Student: What is the target?

Tutor: A complement C1q subcomponent subunit B-like protein from the oyster Saccostrea, possibly just one domain of it.

Student: Here is the target sequence: MMKSLWQLRYAIFLCGTCMFANARPKVAFTATLTRVTHLAYHQAVKYDRVLSNIGRAYHPWTGHFTVPMDGVYLISCTAMSETNMAAYVQIIKNRQVMSTLHSSAGTYPQSSQTLVLRLRKNDRVWVRGMFHNQILNDNSSYNVFTGVLLN

And the starting 93-residue minibinder: SEEDKKEDLKLIKEVLKLLRKVLKELKENPGEKKKIDKKYIKKLEKVKKRVKNPKNKQFVQDVINNLKEGPTPKQVDAIIDVAKVKIRKLEAQ

Structure prediction before any mutation:
Amino acid sequence: MMKSLWQLRYAIFLCGTCMFANARPKVAFTATLTRVTHLAYHQAVKYDRVLSNIGRAYHPWTGHFTVPMDGVYLISCTAMSETNMAAYVQIIKNRQVMSTLHSSAGTYPQSSQTLVLRLRKNDRVWVRGMFHNQILNDNSSYNVFTGVLLN
Amino acid sequence: SEEDKKEDLKLIKEVLKLLRKVLKELKENPGEKKKIDKKYIKKLEKVKKRVKNPKNKQFVQDVINNLKEGPTPKQVDAIIDVAKVKIRKLEAQ
């Protein structure tokens, strides 16, 4: 009787230690737009529909992904502009241009870029407009911003 | 106001012409620094002063700001595309 209680305590301790030692933080977000969005020069796109935000590192109020830990991340963006407007936005790390999304004016022009980046804690990754009165056209989550910690 | 619209259209077409000159110079000097010749910024500032409509003036300012960032030739192509769209919209008014 006493041996079984001791064995149970020991098993619980070992299970908890193993679980903690193998725990890895997960960081992933996908955010989209729910409405037509007007941009200004260097204004962050504030994706308001948060489909996932594991690690709570994407901030809808600023439109920034604030990197919570060093690592290799996949960063992806799809932009769709209003018809008869060019799609022209940039993926930014802090103040540095990482990639440019451009598609010439037409019927709902789209551009997409996917990057794999080594990022450091507190880096800010965000998408910005390049002209006042640019319009991202959306009512059905066509405009997407995604980040995932790969390792 | 109709004269103002016609003058602004001419001025935005001049912006496009200046952008094409910038692109040509960047392609001819591929090893150069990313900075645009300041003469183009000065010319664009003069165009901005003559533009009447506030939204058109803001567009010229956005062009100036984009050029001051030291764009690549492909980024200047994107700026040119935005300028072409602006001109088509003004022509349709």

Where is the site?

Tutor: The binder's third and fourth helices cover target loop residues, including Tyr41, Phe131 and His132, and strand residues Tyr88, Thr100 and His102. All structures here are computed, so every binding effect is a prediction, not a measurement. Each design changes the template, the best binder so far.

Student: Is binding impaired by Asp62→Phe, Ala78→Tyr and Val82→Arg?

Tutor: Yes, severely, the prediction says. In the template, Asp62 hydrogen-bonds to target His132, Ala78 rests against target Tyr88 and His102, and Val82 touches target Tyr88 and Phe131. This design has no reliable placement. Lost hydrogen bonds or crowding could be responsible, but the changes can't be separated.

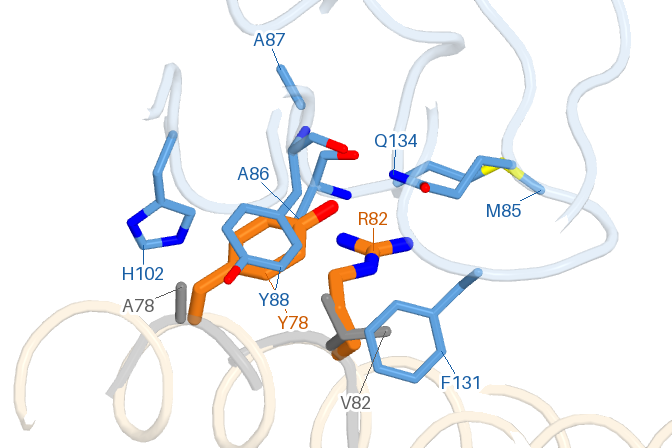
Ala78→Tyr and Val82→Arg overlaid on the template's pose near target Tyr88, His102 and Phe131, with old side chains gray, new ones orange and target residues blue. Each close-up shows one of several predicted models, with close polar atoms joined by dashes; the text counts only contacts that most of the models share.

Student: Determine whether binding rises after Glu69→Arg and Arg88→Ser.

Tutor: No, predicted binding falls sharply. Binder Glu69, in helix three, hydrogen-bonds to target Tyr41 and His42 and forms a salt bridge with target Arg128; binder Arg88 only grazes target Ala105. No clear pose remains. Charge repulsion from Arg128 is plausible, though unproven.

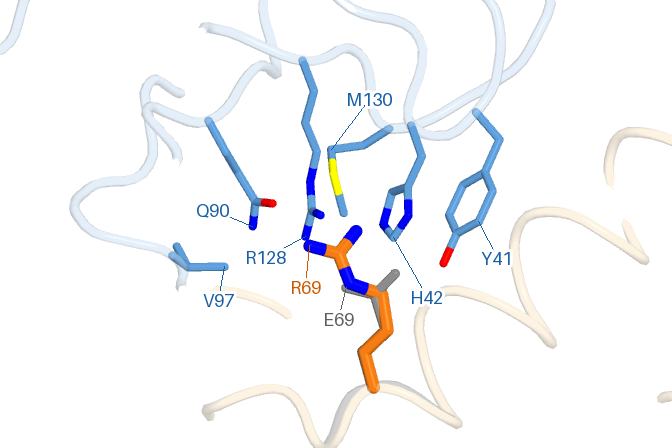
Glu69→Arg overlaid on the template's pose near target Tyr41, His42 and Arg128.

Student: I only have budget for improvements. Does Arg20→Lys with Glu69→Asp qualify?

Tutor: It qualifies; predicted binding goes up. The shorter Asp69 loses the salt bridge but keeps both hydrogen bonds and nestles against target Tyr41. Binder Asp81 gains a hydrogen bond to target Ala105's backbone. Position 20, in helix one, makes no lasting contact. A closer fit may explain the gain, and both changes enter the template.

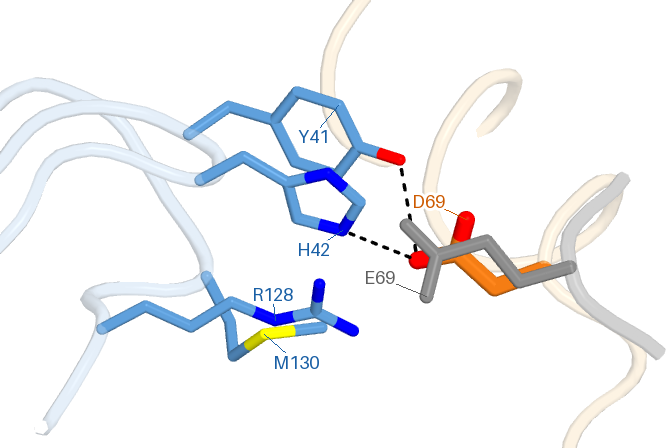
Glu69→Asp beside target Tyr41, His42 and Arg128.

Student: I'm worried Asp77→Glu with Val82→Tyr might wreck binding. Should I be?

Tutor: No, predicted binding is about the same. In helix four, Val82 touches only target Phe131, whereas tyrosine also reaches target Met85, Ala86 and Gln134, hydrogen-bonding to the last two. Glu77 makes no steady contact. Binder Asn65 and Asp69 loosen their hold on target Tyr41 and His42, perhaps cancelling the gain. The template stays.

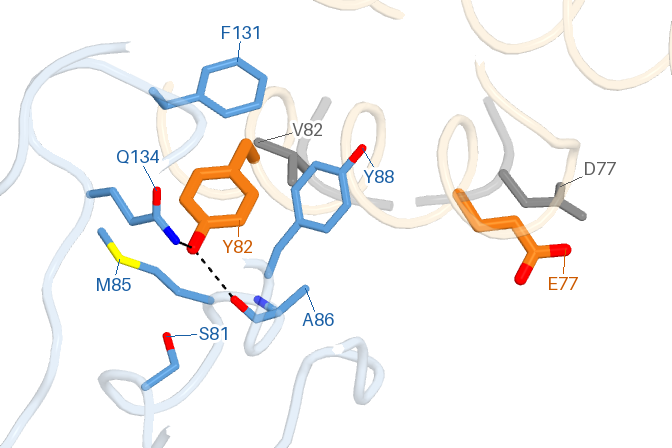
Val82→Tyr and Asp77→Glu, with target Met85, Ala86, Phe131 and Gln134.

Student: Tighter or looser binding after Asp62→Tyr and Asp69→Tyr?

Tutor: Much looser, as modelled. Both aspartates anchor helix three through hydrogen bonds, Asp62 to target His132 and Asp69 to target Tyr41 and His42. Bulky rings probably can't reproduce that geometry, and the pose becomes uncertain.

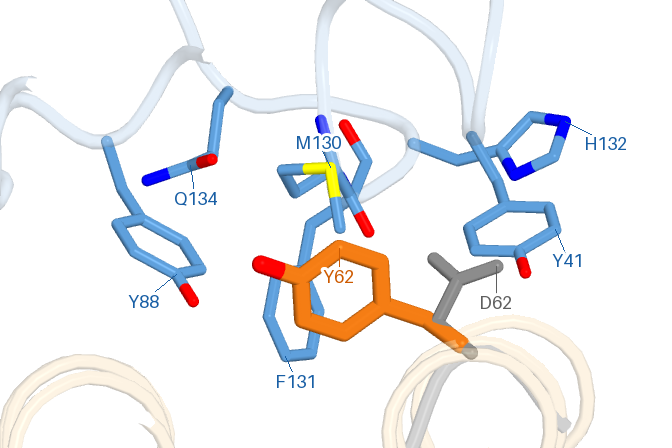
Asp62→Tyr overlaid on the template's pose near target Phe131 and His132.

Student: Is binding impaired by Gln75→Asp?

Tutor: Yes, the predicted loss is large. Gln75, in helix four, hydrogen-bonds to target Thr100. Aspartate is shorter and may not reach, with nothing in this template to compensate. The binder finds no dependable placement.

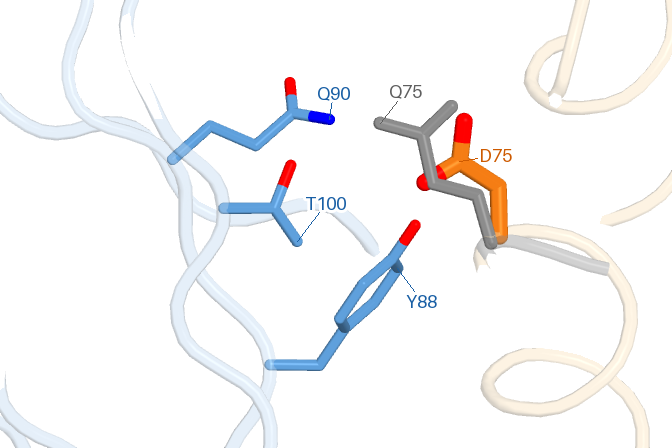
Gln75→Asp near target Tyr88, Gln90 and Thr100.

Student: Determine whether binding rises after Asp62→Tyr and Lys89→Leu.

Tutor: No, it is predicted to fall steeply, leaving no trustworthy pose. Tyrosine again displaces the aspartate bonded to target His132, while leucine replaces a lysine lying against target Met85. Every design with an aromatic at 62 has fared badly, though each carries other changes.

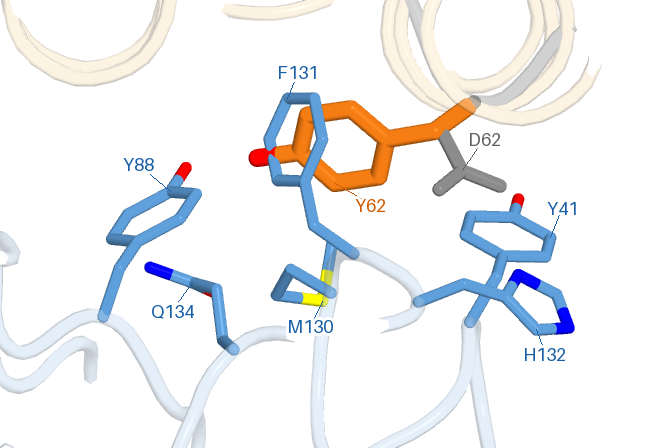
Asp62→Tyr overlaid on the template's pose beside target Phe131, His132 and Gln134.

Student: Does Val82→Tyr with Ile87→Val earn a place in my budget?

Tutor: It doesn't; predicted binding drops a long way. Val82 touches target Phe131, and Ile87, also in helix four, has no regular partner. Tyr82 was accommodated alongside Glu77, yet here the pose is unresolved. The contacts don't explain the difference.

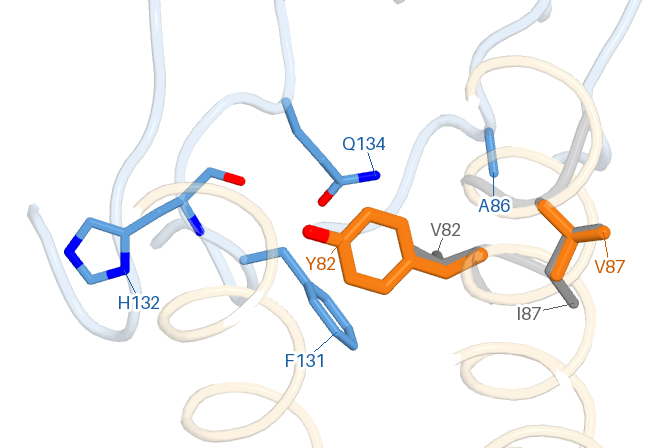
Val82→Tyr and Ile87→Val overlaid on the template's pose, with target Ala86, Phe131 and Gln134.

Student: Should I worry about Lys17→Arg with Gln75→Asp?

Tutor: Yes, binding is predicted to worsen greatly. Lys17, in helix one, doesn't engage the target, while Gln75 supplies the bond to target Thr100. The pose is again doubtful, and Asp75 alone already does that.

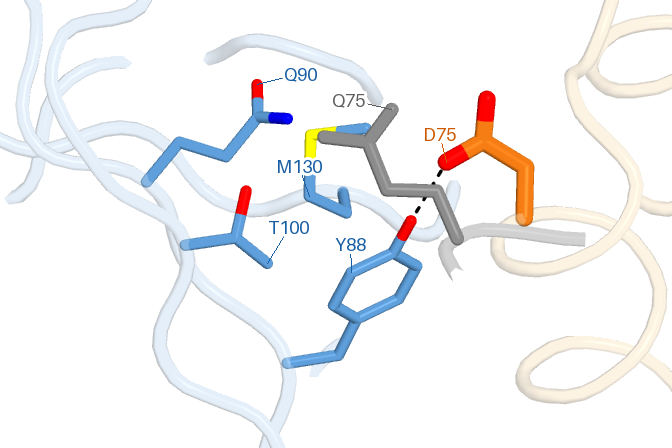
Gln75→Asp near target Tyr88, Thr100 and Met130.

Student: Tighter or looser after Val82→Tyr alone?

Tutor: Far looser, by prediction. Exchanging the small valine against target Phe131 for a large ring leaves no convincing pose. So Ile87→Val isn't needed for the earlier loss, and tyrosine's fit seems to depend on the surrounding sequence.

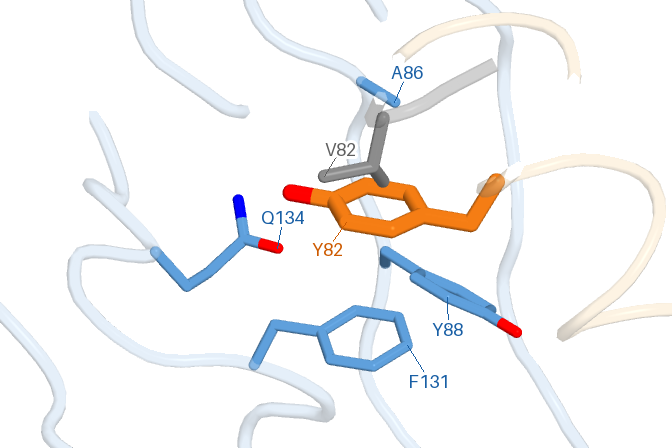
Val82→Tyr near target Ala86, Tyr88, Phe131 and Gln134.

Student: Is binding impaired by Lys24→Arg, Gln75→Asp and Val82→Tyr together?

Tutor: Not at all; predicted binding is enhanced. Tyr82 extends from target Phe131 to Met85, hydrogen-bonding to target Gln134 and the Ala86 backbone. Asp75 trades target Thr100 for contact with target Tyr88, and binder Asp81 settles against target Ala86 and Ala105. Some contact with target Tyr41 and His102 is lost, and Arg24, in helix one, has no steady partner.

Asp75 and Tyr82 each do badly alone, so the credit belongs to the combination, which perhaps reseats helix four. All three join the template.

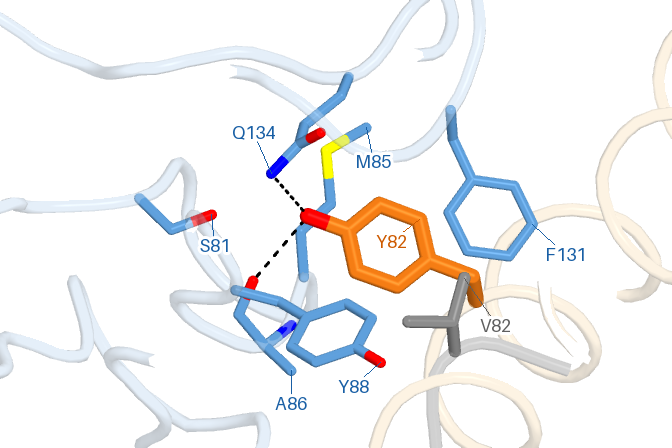
Val82→Tyr among target Met85, Ala86, Phe131 and Gln134.

Student: Determine whether binding rises after Asp77→Glu and Ile87→Val.

Tutor: No, it stays flat in the prediction. Both are conservative swaps in helix four, without steady target contact before or after. Neither is kept.

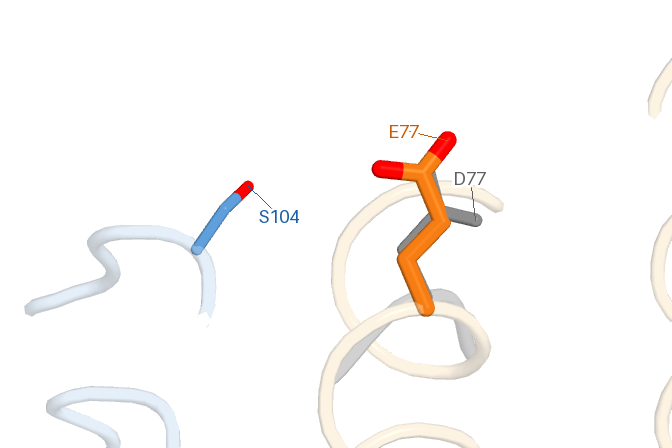
Asp77→Glu near target Ser104.

Student: Is Tyr82→Glu worth my budget?

Tutor: It isn't; predicted binding goes far down. Glutamate touches target Tyr88 and Phe131 but gives up target Met85 and both hydrogen bonds. Binder Asn66 and Ile79 also lose target Phe131, despite new contacts elsewhere. A charge probably substitutes poorly for a ring in this largely nonpolar spot.

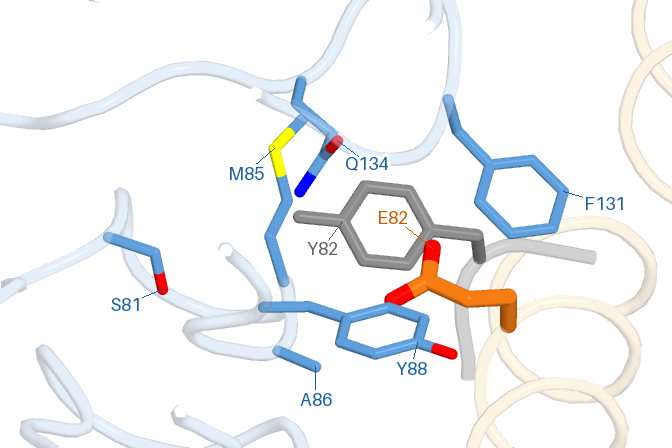
Tyr82→Glu among target Met85, Ala86, Tyr88 and Phe131.

Student: Might Glu7→Gln, Lys17→Arg and Asp77→Glu wreck binding?

Tutor: Yes, it is predicted to be much worse. Positions 7 and 17, in helix one, never hold the target, and Glu77 just brushes target His102. Binder Ala78 and Tyr82 even gain contacts, so the interface doesn't account for this.

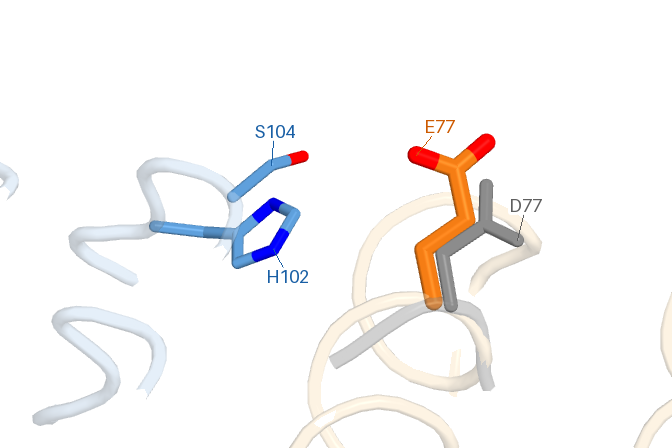
Asp77→Glu near target His102 and Ser104.

Student: Tighter or looser after Asp37→Leu?

Tutor: Tighter, as computed. Position 37, in helix two, makes no steady target contact with either side chain. Yet the backbones of binder Asn65 and Lys74 gain hydrogen bonds to target Tyr41 and His102 respectively, and binder Ala78 regains target His102. Leucine favors helices more than aspartate does and may steady the fold. It joins the template.

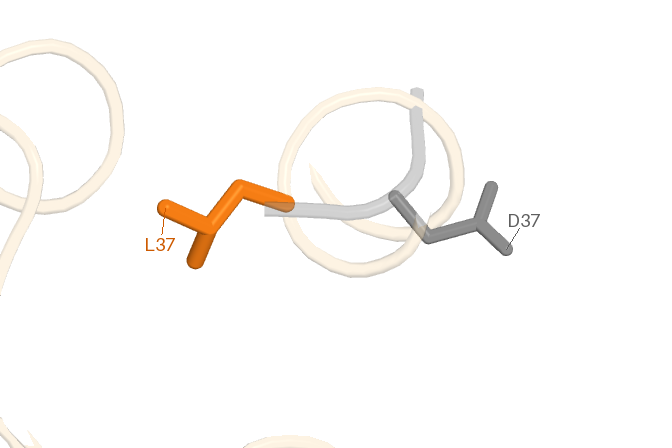
Asp37→Leu, with no target residue close enough to draw.

Student: Is binding impaired by Asn66→Glu?

Tutor: Yes, heavily, in the model. Asn66, in helix three, lies against target Phe131 and hydrogen-bonds to target Met130's backbone. Glutamate is longer, charged and lacks the amide's hydrogen donor, any of which might explain why no firm pose emerges.

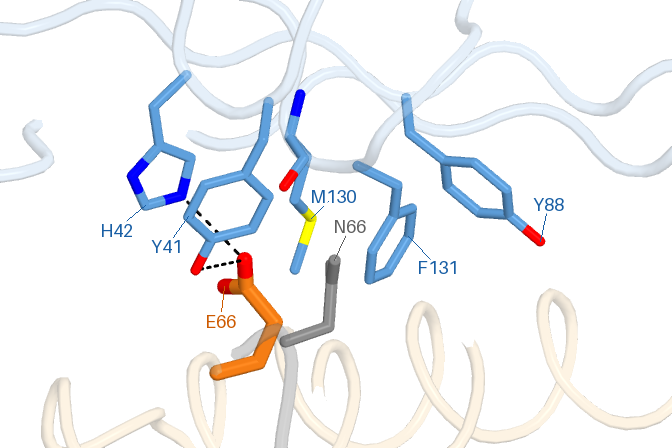
Asn66→Glu near target Tyr41, Met130 and Phe131.

Student: Determine whether binding rises after Ala78→Asp.

Tutor: No, predicted binding plunges. Ala78's methyl tucks against target Tyr88 and His102; with aspartate, the placement is unreliable. The earlier design containing Tyr78 also suffered, consistent with little room here.

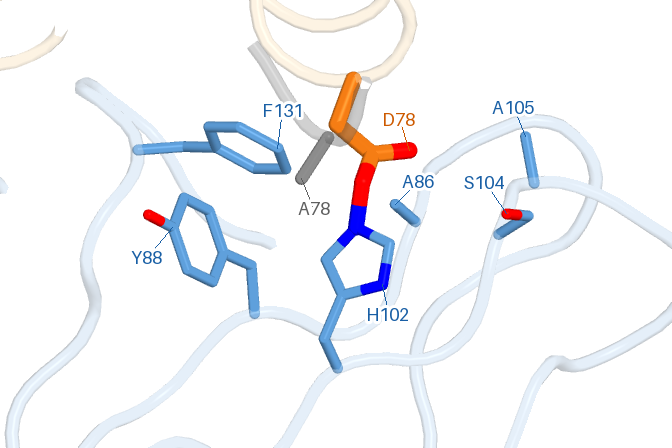
Ala78→Asp near target Tyr88, His102 and Ser104.

Student: Does Phe59→Thr with Tyr82→Ser qualify for my budget?

Tutor: It doesn't; predicted binding is far weaker, with no settled pose. Both binder rings lean on target Phe131, and small polar replacements probably leave it poorly covered. Serine is also unlikely to reach tyrosine's hydrogen-bond partners. Their separate costs are unknown.

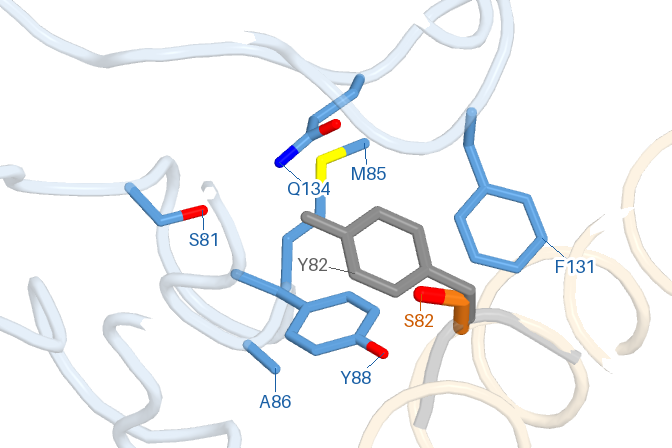
Tyr82→Ser overlaid on the template's pose near target Met85, Ala86, Phe131 and Gln134.

Student: Which design is best overall?

Tutor: The one carrying Arg20→Lys, Lys24→Arg, Asp37→Leu, Glu69→Asp, Gln75→Asp and Val82→Tyr. It is predicted to bind far better than the start, with a confidently modelled interface: SEEDKKEDLKLIKEVLKLLKKVLRELKENPGEKKKILKKYIKKLEKVKKRVKNPKNKQFVQDVINNLKDGPTPKDVDAIIDYAKVKIRKLEAQ

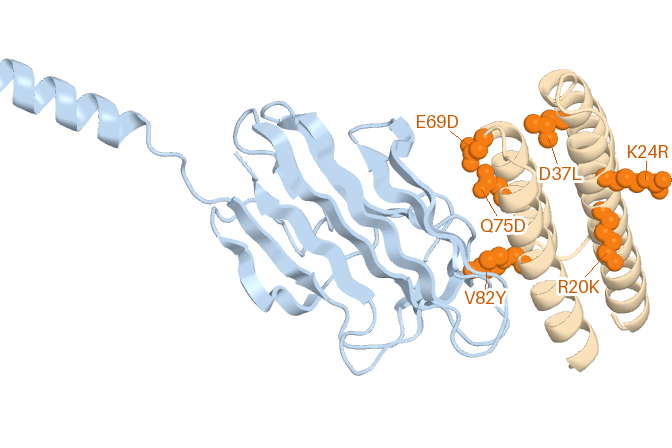
The final complex, with the target pale blue, the binder pale orange and side chains that differ from the start as orange spheres.

Student: What does this target want from a binder?

Tutor: The predictions favor surrounding target Phe131 with the nonpolar surfaces of binder Phe59, Ile79 and Tyr82. Along helix three, they favor short polar side chains: Asp62 for target His132, Asn66 for target Met130's backbone, and Asp69 for target Tyr41 and His42. Helix four does best with a small Ala78 against target Tyr88 and His102, and Asp81 at target Ala105's backbone. Tyr82 bridges to target Ala86 and Gln134, but improves the prediction only in company with Asp75 and Arg24. Away from the interface, leucine is preferred to aspartate at 37.

They disfavor acids at binder positions 66, 78 and 82 and, less certainly, aromatics at 62 and arginine or tyrosine at 69. Since the same change can fare differently in different company, judge combinations as a whole.